Side-chain replacements in a minibinder against YcnK

The target is YcnK, a helix-turn-helix transcriptional repressor from bacteria of the Terrabacteria group.

Target sequence: MLPLERQNRIKELIYQKKNLKIADLSKTFGVSEMTIHRDVKTLEKEGIITKTFGGISLIHHQPSTNEDCVLCNRKMNERLAYRLILENNTIEMTCCAHCGLLRHRQLGDQVMQAICHDFFKQTTIGAQIAWYVMDTSLHMGCCQPQLLTFEWKEHADKFVKGFGGRVYTFQDASDALFRKMDGAHHCKKEKG

Starting binder, 75 residues: GKSLAELRARLRGYERELERIFEKIFDVLEMAYKEGQGNPKKDAEDNREFMRLLEEYSDVHFEAEMTKMMIEAAQ

Here is the predicted structure of the unmutated complex.
């Protein structure tokens, strides 16, 4: 595995786990701990991670505080998180697809890639190909109106059968959300 | 480390576990559809079980993904 490819996979792991041990990364990639230390040094210089005792932790370099949504400043929920990867390699974190869609619309073509998670499996999905569910009775305590994301339409449909709501494509969800917000004010925070 | 055969056996075990958990998730959704007609105590129980199953699925899924990465790195 090439060093850059290994470094990209370390980034994927730290986004999921938030904290990793050098020894676990050495075992995972089948390389020496010294090789992992070199990779970590590169990622640390890029401002992605910081070193801990025997390991690494994710650094949240964003306009807001660490682990806070760039729009509403709520703490991140890993199941709901929506990430925007910009042209300058900046990663913006939003707490959920509500803030994620609003920020994505604000940034437009500056967004190189957007990533969210399947609500059931927490698998990573491209936000533009995800299925969005709004107006369900299962409340996650995030921004209102709440949006949940699914990799498969069949799963979103079954979820809506159980908990109500409607299923949208990316574009339809963005448009529906924007109309509900009426463009007048910034993201509305849920009390609580 | 671990041999490729051992890693592949682990992955198959995680994949079977994920299938079982996901079947239970769909069972809870079907029960919520059939029984969610104005019974607040039952709805609360279904919500708790649903959320518990989601977390269990996520934990096993992460271990499966780690195992896949270890297999790829070993090839």
């Amino acid at each position: 595995m090439l060093p850059l490819e290994r470094q990209n996979r370390i980034k994927e792991l730290i986004y999921q786990k938030k904290n990793l041990k050098i020894a676990d990364l050495s075992k995972t990639f089948g390389v020496s701990e010294m090789t992992i230390h070199r990779d970590v040094k590169t990622l640390e210089k890029e401002g992605i991670i910081t070193k801990t005792f025997g390991g690494i932790s994710l650094i949240h370099h964003q306009p807001s505080t660490n682990e806070d949504c760039v729009l509403c400043n709520r703490k991140m929920n890993e199941r709901l998180a929506y990430r925007l990867i910009l042209e300058n390699n900046t990663i913006e974190m939003t707490c959920c697809a509500h803030c994620g869609l609003l920020r994505h619309r604000q940034l437009g073509d500056q967004v190189m890639q957007a990533i969210c998670h399947d609500f059931f499996k927490q698998t990573t999905i491209g936000a533009q190909i995800a299925w969005y569910v709004m107006d369900t009775s299962l409340h996650m305590g995030c921004c209102q109106p709440q949006l949940l994301t699914f990799e498969w339409k069949e799963h979103a449909d079954k979820f809506v059968k159980g908990f109500g709501g409607r299923v949208y494509t990316f574009q339809d969800a963005s448009d529906a959300l924007f109309r509900k917000m009426d463009g007048a004010h910034h993201c509305k925070k849920e009390k609580g | 480390g671990k041999s490729l055969a051992e890693l592949r056996a682990r992955l198959r075990g995680y994949e079977r576990e994920l299938e079982r958990i996901f079947e239970k998730i769909f069972d809870v959704l079907e029960m919520a559809y059939k029984e969610g007609q104005g019974n607040p105590k039952k709805d609360a129980e279904d919500n708790r079980e649903f959320m518990r199953l989601l977390e269990e699925y996520s934990d096993v899924h992460f271990e499966a993904e780690m195992t896949k990465m270890m297999i790829e790195a070993a090839q």

The site combines a target helix bearing H155, K158, F159, K161, G162 and F163 with the loop residues R79, F119, F120, K121, S137, L138 and M140 and the strand residue Q122. Two binder helices lie against it, and in the starting design the end of helix 2 also reaches the target's N-terminal region.

All structures and outcomes here are computed from models of the interface, and none is measured. Each trial makes one or more replacements in the baseline, the best design so far, and is compared with it.

1. The predicted effect of F26H on binding is highly detrimental. In the baseline, F26 on helix 1 rests against target F120, H155 and K158. With histidine there, the binder cannot be placed reliably, so there are no new contacts to inspect. Histidine keeps a flat ring but is smaller and much more polar, which suggests that ring shape alone does not satisfy this patch. F26 stays.

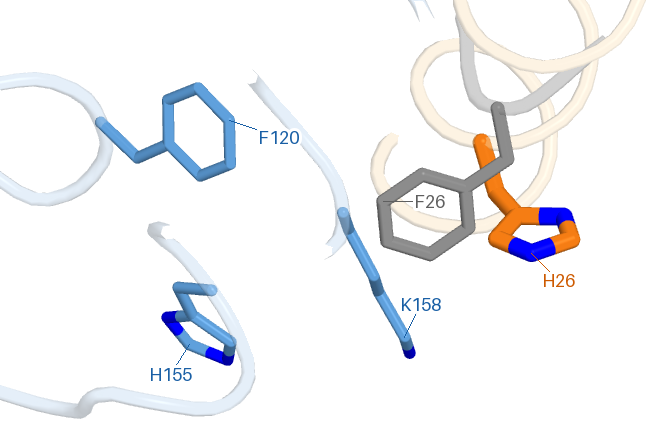
F26H beside target F120, H155 and K158, with the old side chain in gray, the new one in orange and target residues in blue. Dashes in these pictures mark polar contacts in a single prediction; the description keeps to bonds found in a majority of the models.

2. In the F50D variant, predicted recognition of the target is far poorer. F50 on helix 2 sits among target F119, F120, L138, F159 and F163, a wholly nonpolar cluster. The variant yields no trustworthy model of the complex. A likely reason is that aspartate would have to shed its water to enter this cluster, with no side chain there to balance its charge. F50 is retained.

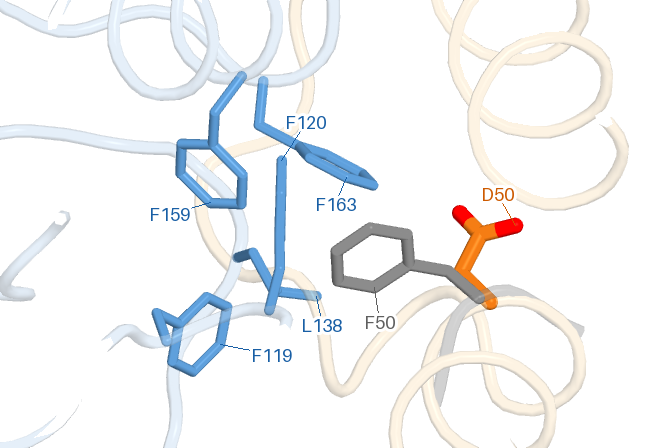
F50D with target F119, F120, L138, F159 and F163, the variant overlaid on the earlier design's pose.

3. The F22M variant looks like a better binder than the baseline in the prediction. F22 on helix 1 touches target F120, K121 and H155, and methionine keeps the first two. Further along the helix, binder E30 gains a salt bridge to target K161. A flexible nonpolar chain may let the helix settle more comfortably than the bulky ring does. F22M is carried forward.

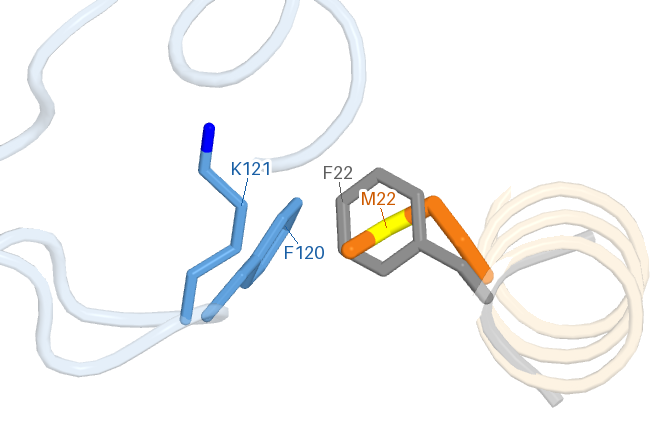
F22M with target F120 and K121, the old binder overlaid on the new pose.

4. In the M22L+D43M variant, the binder's modelled hold on the target is much stronger. Leucine meets target F120 and K121 just as methionine does, and position 43 on helix 2 has no consistent contact before or after. The binder shifts on the target, but the contacts do not explain the gain. Leucine may fit more snugly, or methionine may support the helix better than aspartate; neither replacement is tested alone. Both enter the baseline.

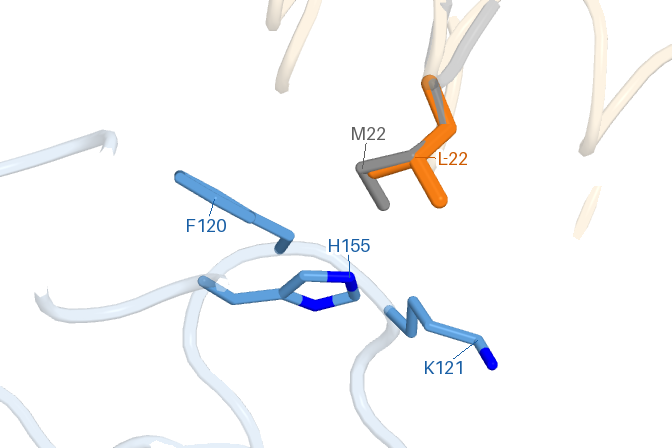
M22L with target F120, K121 and H155, the old binder overlaid on the new pose.

5. The E63D variant is predicted to bind about as strongly as the baseline. Position 63 on helix 2 makes no lasting contact with the target as either residue. The pose moves, but shortening an acidic side chain by one carbon appears to matter little here. The baseline keeps E63.

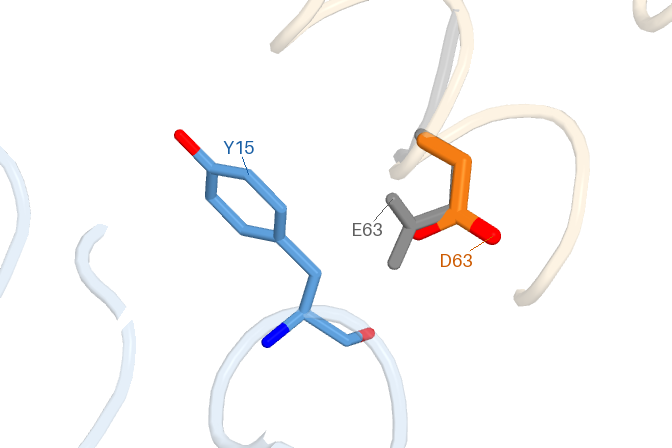
E63D with target Y15, the old binder overlaid on the new pose.

6. The computed effect of I25L+L29Q on binding is severely detrimental. On helix 1 of the baseline, I25 touches target F120, while L29 nestles among target F120, K158, F159 and F163. The variant has no dependable placement. Putting a polar amide among three aromatic rings seems the likelier cause, since I25L preserves size and nonpolar character, but the two effects cannot be separated. Neither replacement is kept.

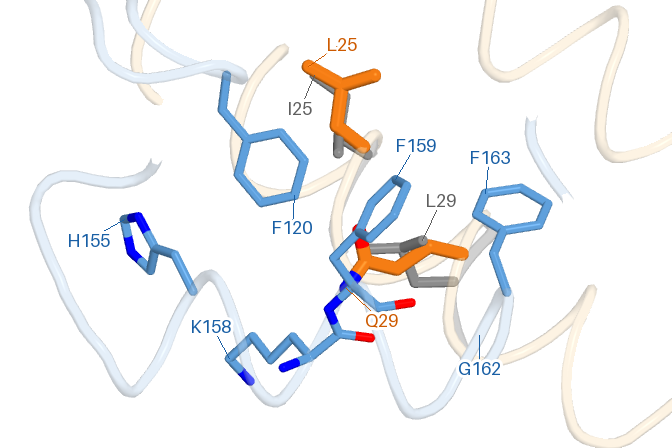
I25L+L29Q with target F120, H155, K158, F159, G162 and F163, the variant overlaid on the earlier design's pose.

7. In the L54Q variant, modelled recognition of the target is much poorer. L54 on helix 2 lies against target R79, F119 and F120 and has a backbone hydrogen bond with R79. Glutamine still touches R79 and F120, and it hydrogen-bonds to the backbone of F119. The pose shifts: binder L29 reaches target G162, but binder L22 loses target K121, A32 loses G162, and S58 loses its hydrogen bond to R79. The new polar bond apparently cannot repay the disturbed packing. L54 stays.

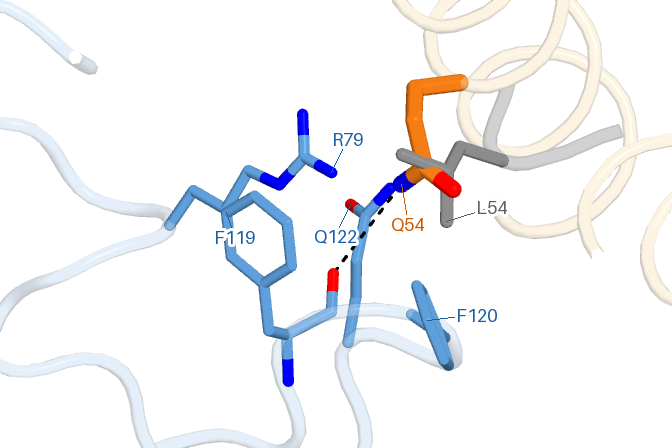
L54Q with target R79, F119, F120 and Q122.

8. The S58Q variant looks like a far worse binder than the baseline in the model. S58 on helix 2 hydrogen-bonds to both target R79 and Q122. Glutamine keeps the bond to R79 but only leans against Q122. Serine's short reach seems to put its hydroxyl where it can serve both partners, a geometry the longer amide does not reproduce. S58 is retained.

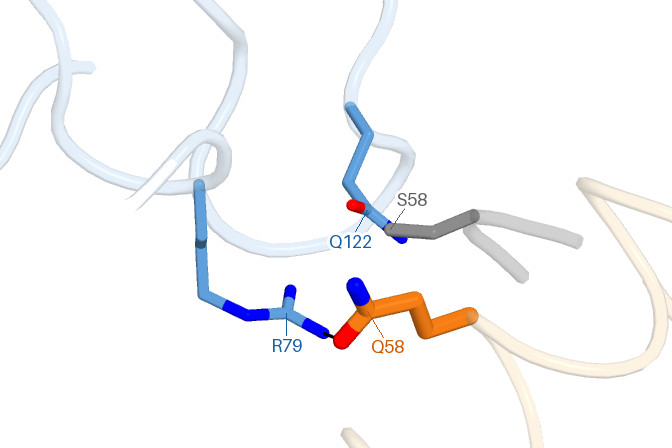
S58Q with target R79 and Q122.

9. In the F26V variant, the binder's predicted hold on the target is much weaker. Where phenylalanine spans target F120, H155 and K158, valine only grazes K158. The binder shifts and its L22 picks up target H155, but the salt bridge from binder E30 to target K161 and the contact from binder A32 to target G162 disappear. Valine is probably too short for this space, and its beta-branched shape is also less suited to a helix. The baseline is unchanged.

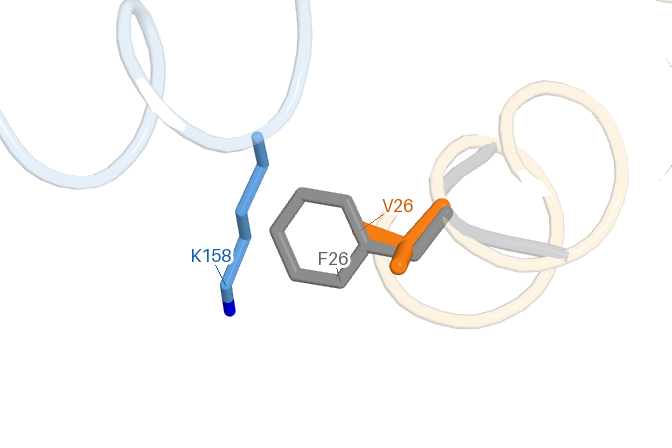
F26V with target K158, the old binder overlaid on the new pose.

10. The A32M+L54E variant is expected to bind far less strongly. In the baseline, A32 on helix 1 sits against target G162, and L54 against target R79, F119 and F120. No reliable complex emerges for the variant. Together with trial 7, this suggests that position 54 is a poor home for a polar group, even an acid near an arginine. The bulkier methionine at 32 may also contribute. Both replacements are dropped.

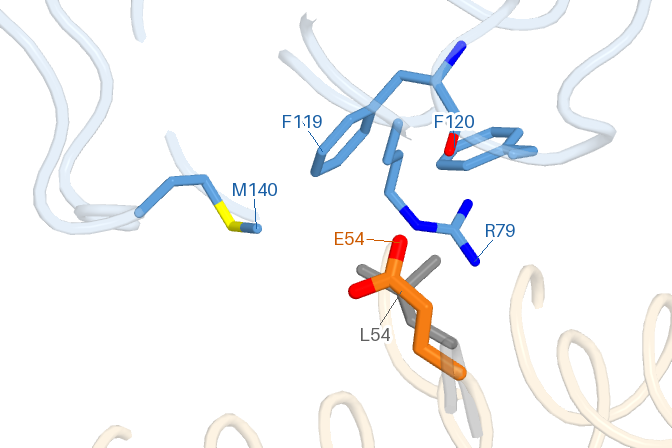
L54E with target R79, F119, F120 and M140, the variant overlaid on the earlier design's pose.

11. The predicted effect of Y33E on binding is roughly neutral. Tyrosine and glutamate at this helix 1 position both lie against target K161. The pose shifts and binder E30 loses its salt bridge to that lysine, while E33 forms none in its place. The aromatic ring seems dispensable, and an extra negative charge near the lysine brings no net benefit. Y33 remains.

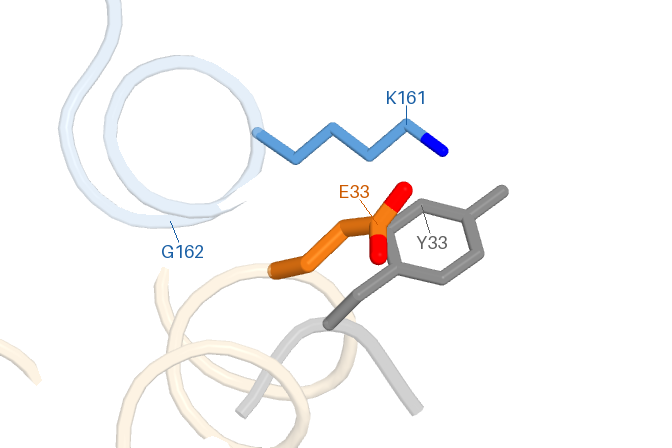
Y33E with target K161 and G162.

12. In the F50V variant, computed recognition of the target is essentially intact. Valine keeps target L138 and F163 but gives up F119, F120 and F159. As the binder shifts, its A32, M43 and D46 all come against target F163, and its L29 leaves target F120. These new contacts may compensate for the missing ring. Set beside trial 2, the result suggests that nonpolar character matters more than size at position 50. With no clear gain, the baseline keeps F50.

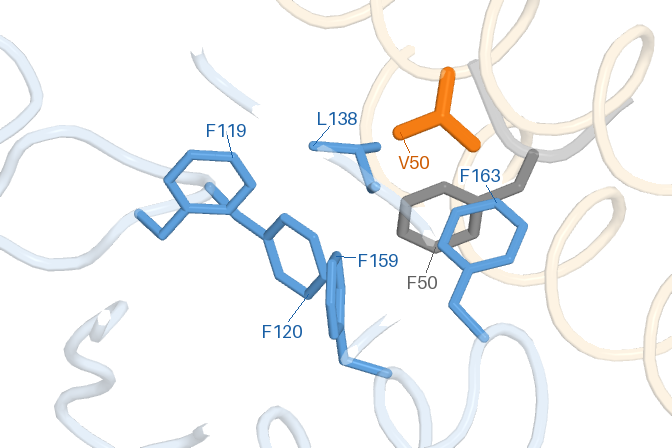
F50V with target F119, F120, L138, F159 and F163.

13. The D46L variant looks like a better binder than the baseline in the prediction. D46 on helix 2 has no consistent target contact, and leucine only brushes target F163. Elsewhere, binder M43 now rests on F163, and Q37 in the binder's loop gains a hydrogen bond to the backbone of target G162. The benefit may be largely indirect: exchanging a charge for a helix-favoring nonpolar residue could help this region settle against the target. D46L is carried forward.

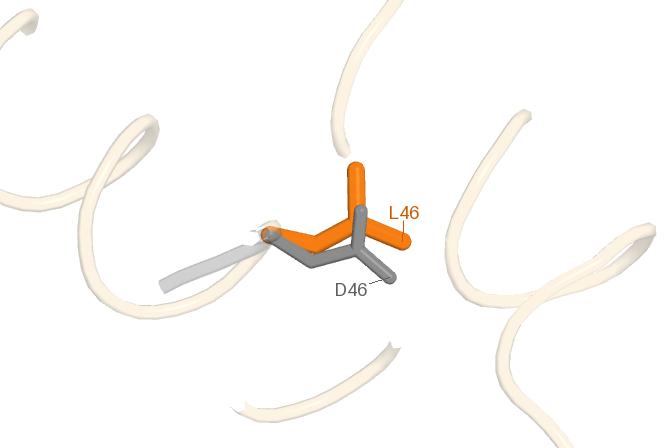
D46L, with no target residue near enough to be drawn.

14. In the A32Q+S58M variant, the binder's modelled hold on the target is weaker. Q32 keeps target G162 and adds F163, whereas M58 touches target Q122 but forfeits both of serine's hydrogen bonds. Binder L29 trades target F120 for G162, binder M69 gains target L13, and the Q37 and M43 contacts from trial 13 vanish. Losing the hydrogen bonds at 58 is a plausible cause, consistent with trial 8, though the larger residue at 32 may also displace its neighbors. Neither replacement is kept.

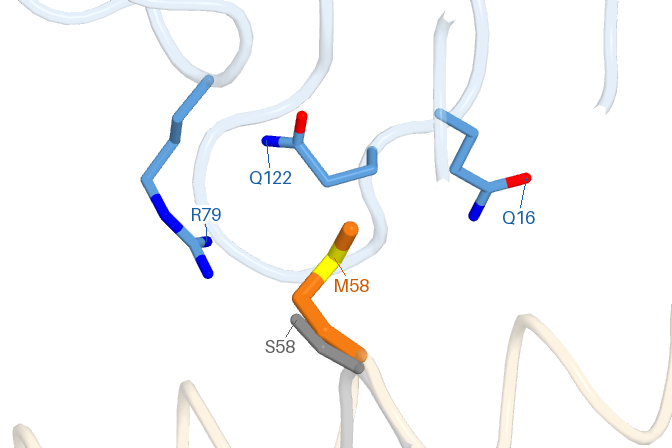
S58M with target Q16, R79 and Q122, the old binder overlaid on the new pose.

15. The F26L variant is predicted to bind about as strongly as the baseline. Leucine reaches the same three target residues, F120, H155 and K158, though only lightly, and binder L22 gains contact with H155. Being less polar than histidine and longer than valine, leucine may cover just enough of the patch, with L22 making up the difference. The baseline keeps F26.

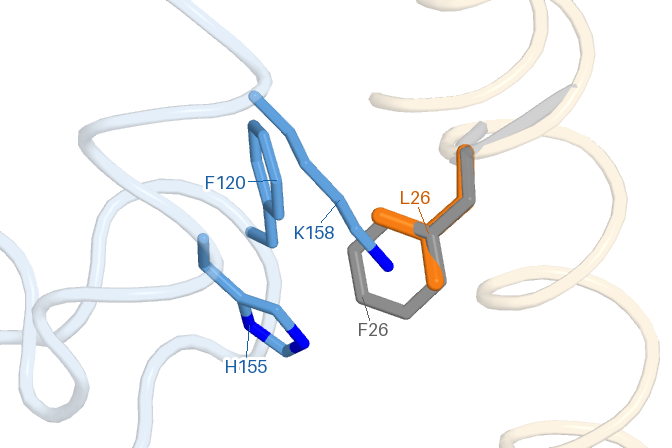
F26L with target F120, H155 and K158, the old binder overlaid on the new pose.

The best design overall is the variant from trial 13. It differs from the start by F22L+D43M+D46L and is predicted to bind far better.

Final sequence: GKSLAELRARLRGYERELERILEKIFDVLEMAYKEGQGNPKKMAELNREFMRLLEEYSDVHFEAEMTKMMIEAAQ

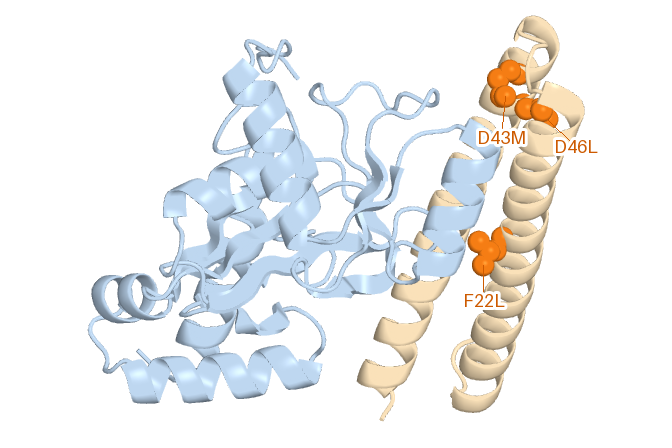
The whole final complex, with the target in pale blue, the binder in pale orange and the side chains of F22L+D43M+D46L as orange spheres.

Against this target, the predictions favor a nonpolar binder face over target F119, F120, L138, M140, F159 and F163. Binder L22, I25, F26 and L29 supply it from helix 1, and F50, M51 and L54 from helix 2. Position 26 does best with a nonpolar side chain of sufficient reach, phenylalanine or leucine, while position 50 accepts phenylalanine or valine. At 22, methionine is preferred to phenylalanine, and leucine does better still when paired with methionine at 43. At the edge of the interface, leucine is favored over aspartate at 46, and the small serine at 58 is favored for linking target R79 and Q122. Positions 33 and 63 each tolerate the one replacement tried.

The predictions argue against histidine or valine at 26, aspartate at 50, and glutamine at 54 or 58. Glutamine at 29, glutamate at 54, methionine at 58 and larger residues at 32 also call for caution, although each appears only alongside a second replacement.